The target is a DUF3368 domain-containing protein from Acidobacteriota, and this sequence may cover just one domain of it: MKVVIADASCLILLTNLDQLDTLEKLYGEVWITGTVSAEYGLALPSFITIHDPTESSSLTKLLTTLDAGEASSIALALENQGCRIIIDEKKGRRIALTLGLDLTGTLGVLAEAAKLGFIKIDAALVDRLKTLGFRLSDELREEFLSGS

Our starting design is a minibinder of 87 residues: NYFLEFLMLPYDEREIIDDIVDDLIDEVEELNPDLTDDEVDEADYLAFRFLVELIRTGGGGSREELYRKARRLVQKEVEKIKRRRRQ

The predicted pose of the binder on its target:
């Protein structure tokens, strides 16, 4: 099973949507760093475990341009070959992609979960995602709504 | 790797690159709402890589000149992406 690493924005968003369990349904276990756990600030369900990067050099370089949560998450991902990382912020995604990491976002998590039948995405959820600033194409919106 | 090359640039040049790529990708998303996040990432990476290389090799210029060059490259890439979809 591939290691999946989440950032704080993913946890916060999914919690607000009452969809945090979607991560368990898709991935089983999800890793976060201690920095991300502190940023999230709420109790963790048992499927979310804390793992920190062990090497300081990558983390130090990443901290020059990224916030602590993203930097720690990407540093952890670099130590775990073949992992997937969940990042929503453009700059974090840019850096992760440049480093060759396997990348998805919170919208990708929800879309995959809906496709597999783990969740239903209705118009109210779509509106909440737009309010939170996620870009939803007409094609993706139709896919979400039709999969009800 | 372009991330290490990026980090070796002066702070003000790193800021210019980040600013241009962010603005350009916002434009891409506005003009092309049907692109997936992965397709947007392709354009983002291309713009980032291009600007890092251009500035590193001394081919810089004003922000406006850099933006124009990156925009032309990204527009071509977006058109390639759209052609792939139609096939």
């Amino acid at each position: 099973m591939k290691v999946v690493i989440a950032d704080a924005s993913c946890l916060i968003l999914l919690t607000n949507l009452d969809q945090l369990d979607t991560l368990e349904k898709l991935y089983g276990e999800v890793w976060i760093t201690g920095t991300v756990s502190a940023e999230y600030g709420l109790a963790l369900p048992s499927f979310i475990t804390i793992h920190d990067p062990t090497e300081s050099s990558s983390l130090t370089k990443l901290l020059t341009t990224l916030d602590a949560g993203e930097a720690s998450s990407i540093a952890l991902a670099l130590e775990n070959q073949g992992c997937r990382i969940i990042i929503d912020e453009k700059k974090g995604r840019r850096i992760a992609l440049t480093l060759g990491l396997d990348l998805t976002g919170t919208l990708g998590v929800l879309a995959e979960a809906a496709k597999l039948g783990f969740i239903k995405i209705d118009a109210a959820l779509v509106d909440r995602l737009k309010t939170l600033g996620f870009r939803l194409s007409d094609e993706l919106r139709e896919e979400f709504l039709s999969g009800s | 790797n372009y991330f290490l090359e990026f980090l070796m640039l002066p702070y003000d040049e790193r800021e210019i690159i980040d600013d241009i790529v962010d603005d350009l990708i916002d434009e891409v998303e506005e003009l092309n709402p049907d692109l997936t996040d992965d397709e947007v990432d392709e354009a983002d990476y291309l713009a980032f890589r291009f600007l890092v290389e251009l500035i590193r090799t001394g081919g810089g210029g004003s922000r406006e000149e850099l933006y124009r060059k990156a925009r032309r490259l990204v527009q071509k890439e977006v058109e390639k992406i759209k052609r792939r979809r139609r096939q």

The site has a largely nonpolar patch, formed by the target's L62, T65, I95, L97, T98 and L99, and a spread of positive charge from K61, K90, K91, R93, R94 and R135. The binder's first helix lies near K61, while its second and third flank R94. Every structure here is a model, and each rise or fall in binding is computed, with no experiment to confirm it.

## Candidate 1

We begin with P to A at position 33 and E to D at position 39. The binder's P33, in a loop, hydrogen-bonds through its backbone to the target's R135; E39 has no lasting contact.

Computed binding goes up, and this becomes the running best. A33 keeps the hydrogen bond and D39 stays off the target, so the contacts don't explain the gain.

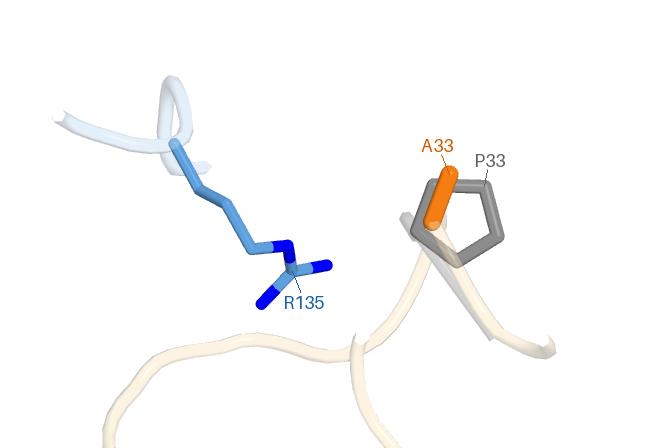
P to A at position 33 beside R135, with the old side chain in gray, the new in orange and the target's residues in blue. Only one of the repeated predictions is pictured each time, with dashes for its possible hydrogen bonds; the description keeps to bonds found in a majority of the models.

## Candidate 2

In helix 2, we have E to Q at position 13 and R to L at position 14. E13 sits clear of the target, and R14 only grazes its T64.

Predicted affinity is lower, so neither edit stays. The new residues find no stable partner, and the binder's F3 loses the target's K61, L62 and T65. That disturbance of helix 1 may be the cost.

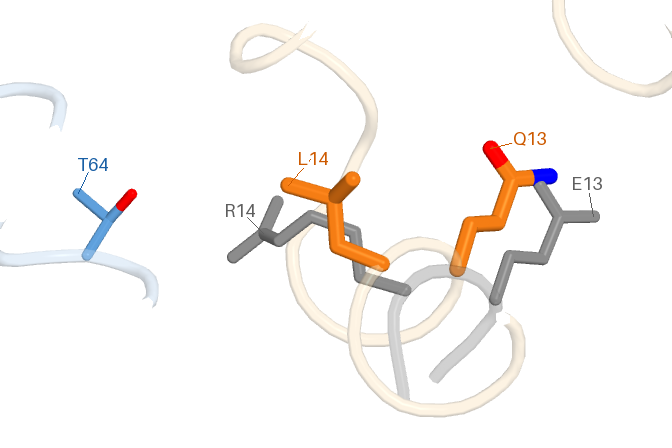
R to L at position 14 and E to Q at position 13, with the target's T64.

## Candidate 3

Now R to L at position 14 comes with D to E at position 41. R14 skims the target's T64, while D41, in helix 3, forms a salt bridge with its R93.

Computed binding goes down, and we set the pair aside. E41 keeps the bridge and reaches the target's L97, and L14 brushes K61. But the binder shifts, and its F3 again loses K61, L62 and T65, perhaps outweighing the added contact.

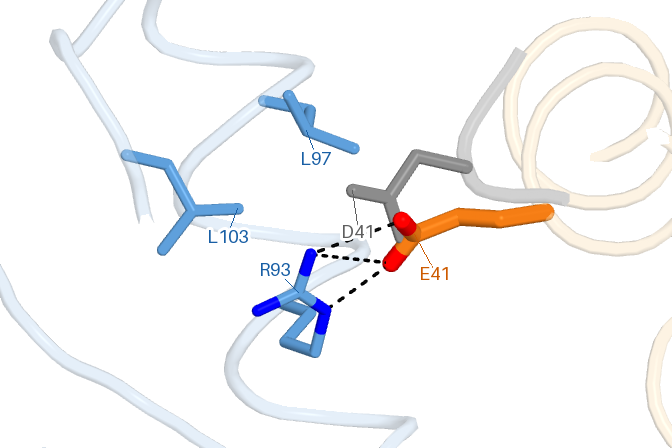
D to E at position 41, with the target's R93, L97 and L103.

## Candidate 4

Here is a single edit, V to A at position 21. This helix 2 valine rests against the target's R94.

The result is lower predicted affinity, so valine stays. Alanine hardly reaches R94, and the binder's F3 slips off K61. Arginine has a nonpolar stalk beneath its charged tip, and valine probably covers it better.

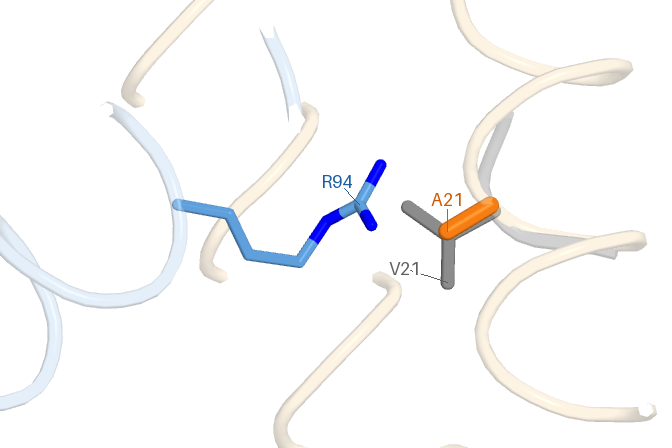
V to A at position 21, beside the target's R94.

## Candidate 5

Take E to A at position 29 with D to S at position 44. E29 forms salt bridges with the target's K90 and R135, and D44 with its R94.

Computed binding drops steeply, and both edits are discarded. The binder has no reliable placement, so we cannot read new contacts. Removing acids from a positive surface is a plausible cause, though we can't divide the blame between them.

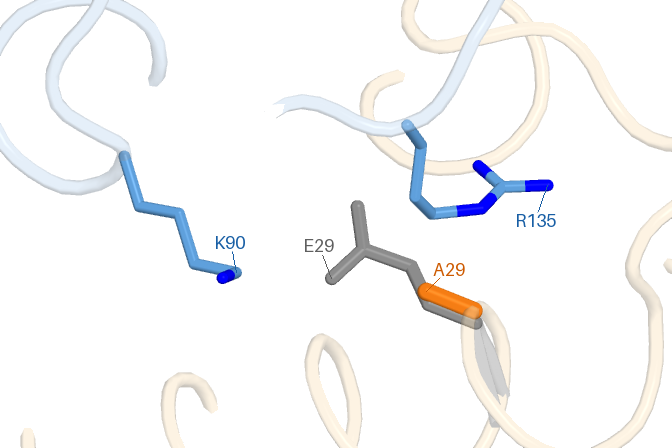
E to A at position 29, laid onto the earlier design's pose, with the target's K90 and R135.

## Candidate 6

Next is D to E at position 37, in helix 3. In the running best, D37 makes only glancing contact with the target's R93.

Predicted affinity is higher, and we carry E37 forward. Yet it lies near the target's D88, a like charge, and the binder's E29 loses its salt bridge to R135. These contacts don't account for the improvement.

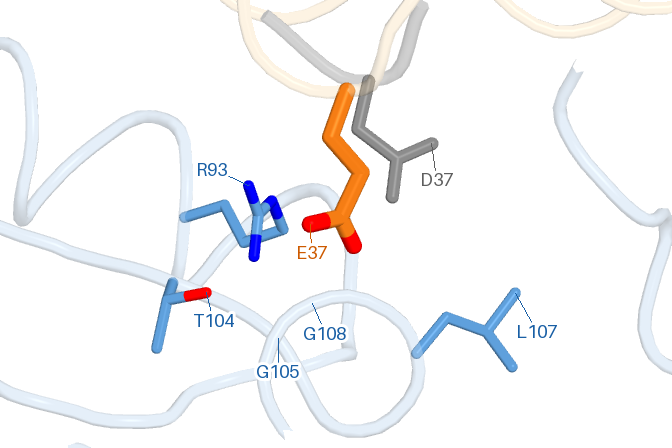
D to E at position 37, with the target's R93, T104, G105, L107 and G108.

## Candidate 7

Helix 3 takes Y to V at position 45 and L to G at position 51. Y45 lies against the target's L97 and T98; L51 is away from the interface.

Down goes computed binding, leaving the running best unchanged. V45 holds L97 but not T98, and despite new contacts nearby, the binder's F3 and L4 lose K61 and its D18 loosens from K91. G51 touches no target residue, but glycine tends to destabilize helices, which may matter here.

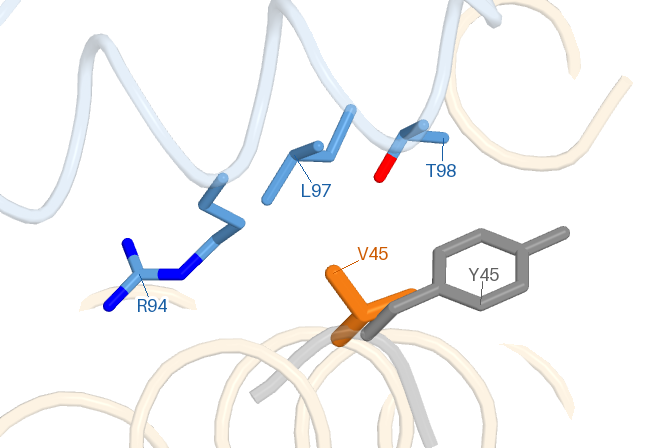
Y to V at position 45, with the target's R94, L97 and T98.

## Candidate 8

Now we see R to L at position 14 alone. At this stage R14 has no persistent contact with the target.

Predicted affinity is far lower, and arginine stays. L14 just brushes the target's K61, while the binder's F3 loses K61, T65 and I95. F3 has lost contacts in every candidate carrying L14, which suggests that this edit unseats helix 1 indirectly.

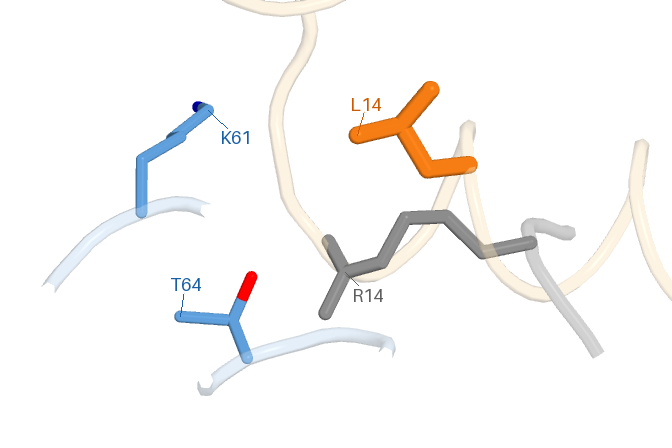
R to L at position 14, with the target's K61 and T64.

## Candidate 9

This time D to E at position 38 accompanies Y to V at position 45. D38 doesn't engage the target, and Y45 covers its L97 and T98.

Computed binding rises, and both edits enter the running best. E38 stays off the target, and V45 keeps L97. The binder's D41 also reaches L97, its L7 meets T64, and its A33 makes a backbone-to-backbone hydrogen bond with D138. Valine is evidently acceptable, casting suspicion on the earlier G51, though neither edit here can claim the gain alone.

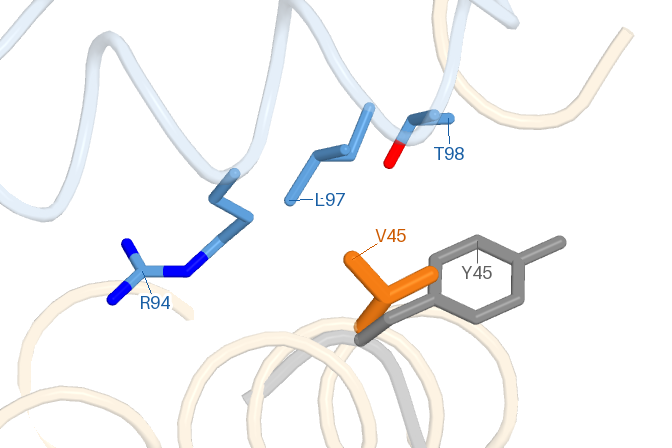
Y to V at position 45, shown with the target's R94, L97 and T98.

## Candidate 10

Consider A to L at position 33 and E to K at position 77. A33 has that backbone bond to the target's D138; E77, in helix 4, makes no regular contact.

We get a large fall in predicted affinity and keep neither. The model cannot place the binder with confidence. Loop crowding is conceivable, as is the added positive charge facing a positive site.

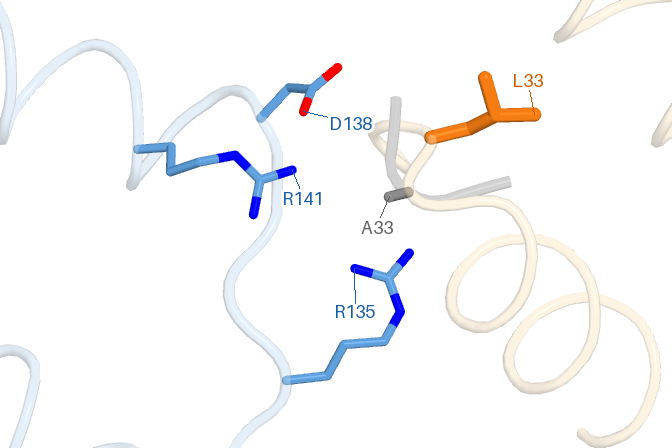
A to L at position 33, laid onto the earlier design's pose, with the target's R135, D138 and R141.

## Candidate 11

Again we have A to L at position 33, now with R to N at position 49. A33 bonds to the target's D138, and R49 lightly touches its L97 and T98.

Computed binding is essentially unchanged, and the running best stands. L33 trades the D138 bond for faint contacts around R135 and R141, N49 grazes T98, and the binder's L35 gains a backbone bond to R135. Since leucine can be accommodated, the previous loss more likely involves K77, alone or in combination.

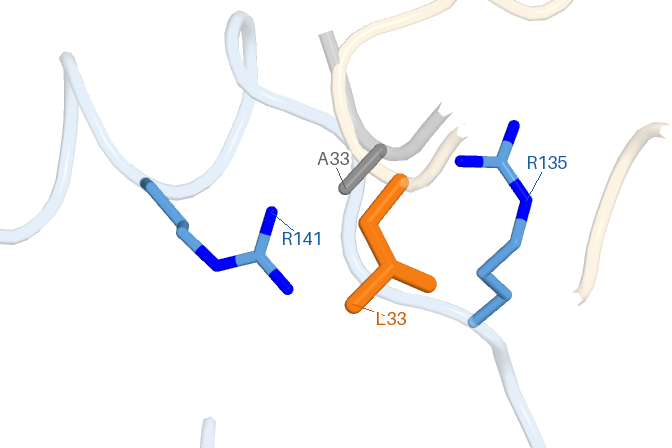
A to L at position 33, with the target's R135 and R141.

## Candidate 12

The edits are F to L at position 3 and N to Y at position 32. F3 nestles among the target's K61, L62, T65, I95 and L99, and N32 has a backbone hydrogen bond to R135.

Predicted affinity comes out lower, so we drop both. L3 retains only I95 and L99, Y32 loses the bond, and the binder's F6 and L7 leave T65 and T64. Leucine may be too small to span the patch, but the loop edit could contribute too.

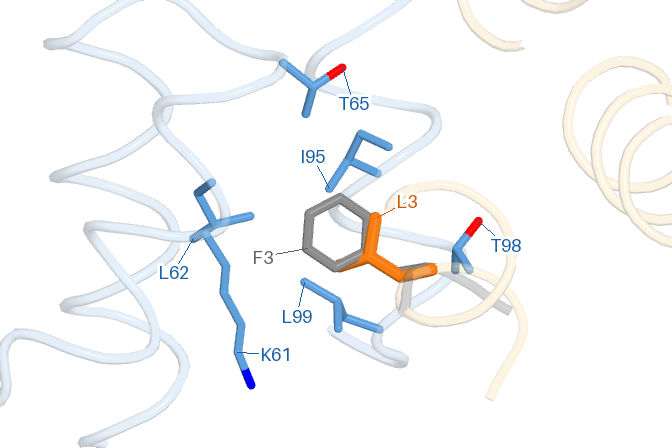
F to L at position 3, with the target's K61, L62, T65, I95, T98 and L99.

## Candidate 13

Here we pair L to E at position 4 with R to K at position 85. L4 leans on the target's K61, while R85, in helix 4, has no steady partner.

Computed binding goes up, giving a new running best. E4 still lies along K61 and adds a salt bridge to it, and K85 forms one with the target's E139. Either charge pairing could supply the gain.

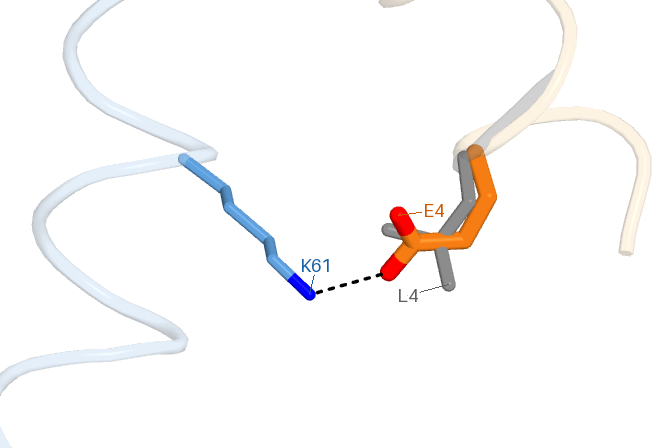
L to E at position 4, beside the target's K61.

## Candidate 14

We turn to F to S at position 6. This helix 1 ring sits against the target's T65.

With serine, predicted affinity is lower, and F6 is retained. S6 has no lasting contact, and the binder's L7 loses T64, although its D18 gains a bridge to R94. A small polar side chain probably leaves this edge of the patch uncovered.

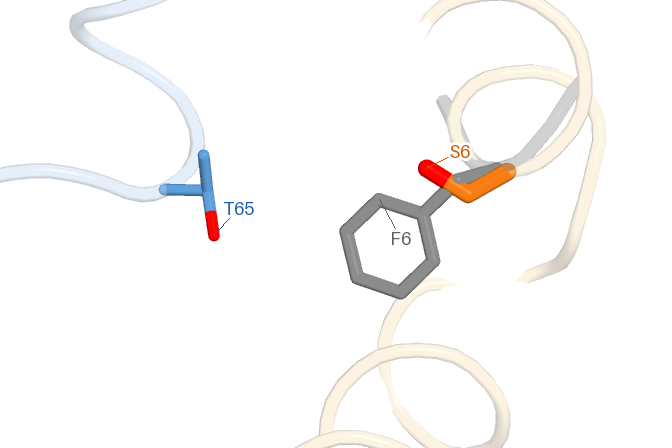
F to S at position 6, beside the target's T65.

## Candidate 15

Next come N to L at position 1 and D to E at position 44. N1 just reaches the target's L99; D44 lies against R94 and forms a salt bridge with it.

Computed binding falls sharply, and the pair is rejected. Both positions keep their contacts, and new salt bridges appear elsewhere, but the binder's F3 loses K61 and T65 and its L7 loses T64. The longer acid may nudge the binder out of register, though L1 could also be responsible.

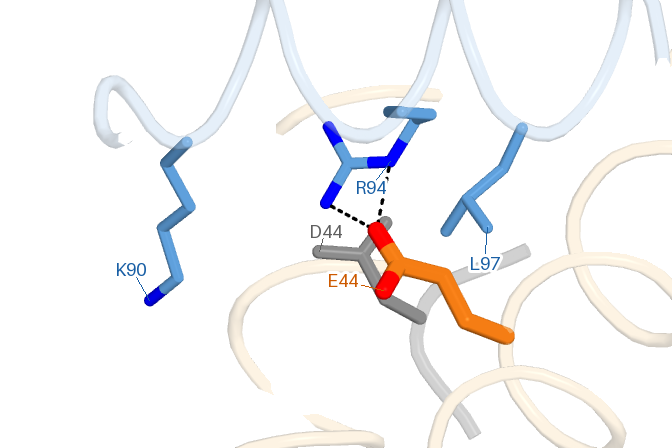
D to E at position 44, with the target's K90, R94 and L97.

## Candidate 16

Now take F to K at position 3 and D to S at position 34. F3 spans the target's K61, L62, T65, I95 and L99, whereas D34 has no stable contact.

Predicted affinity is much lower, and neither edit is kept. K3 holds only L99, S34 skims the target's S137 and D138, and the binder's E4 loses its bridge to K61. A positive charge likely suits this nonpolar, lysine-edged patch poorly, although the edit isn't isolated.

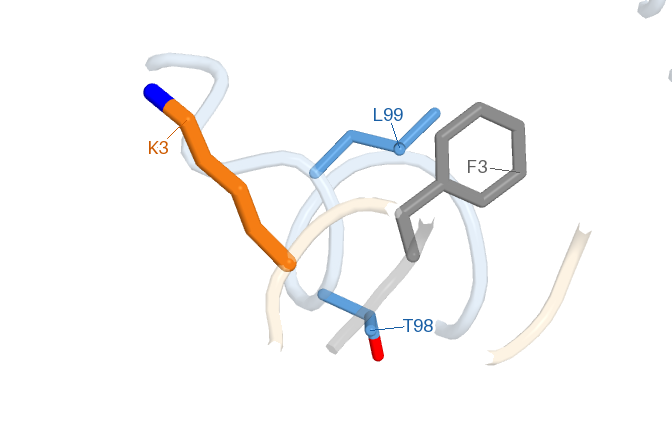
F to K at position 3, with the old binder laid onto the new pose and the target's T98 and L99 drawn.

## The design and its target

The overall best is candidate 13: NYFEEFLMLPYDEREIIDDIVDDLIDEVEELNADLTEEDVDEADVLAFRFLVELIRTGGGGSREELYRKARRLVQKEVEKIKRRKRQ

It carries E4, A33, E37, E38, D39, V45 and K85. Its predicted affinity is far higher than the start's, and its interface is modelled with confidence.

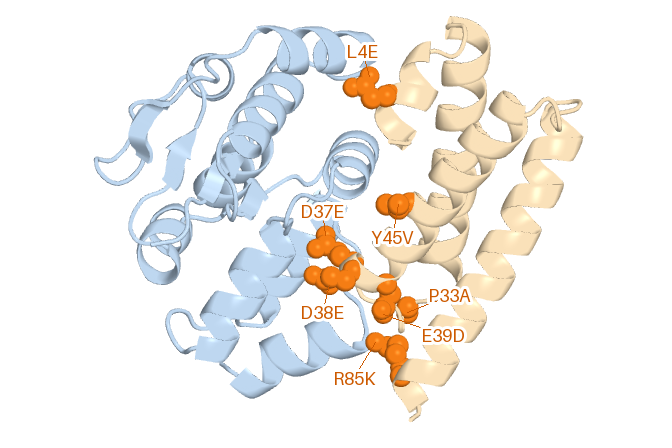
The final complex, with the target in pale blue, the binder in pale orange and side chains that differ from the start as orange spheres.

So what does this target want? The predictions favor aromatic rings at binder positions 3 and 6, supported by L7, over the patch around the target's T65. They favor nonpolar cover elsewhere too: V21 and F48 on the target's R94, I25 on K90, and V45 on L97.

Around these, the favored design sets acids against the target's positive charges: E4 with K61, D18 with K91, D22 and D44 with R94, D26 and E29 with K90, and D41 with R93. The binder's K85 meets the target's E139, and the loop at position 33 binds through its backbone.

The predictions argue against shrinking positions 6 or 21, and against leucine at 14. From paired edits, they more tentatively discourage replacing F3, stripping the acids at 29 and 44, lengthening D44, or introducing G51 or K77. Extra salt bridges do not appear to make up for unseating helix 1.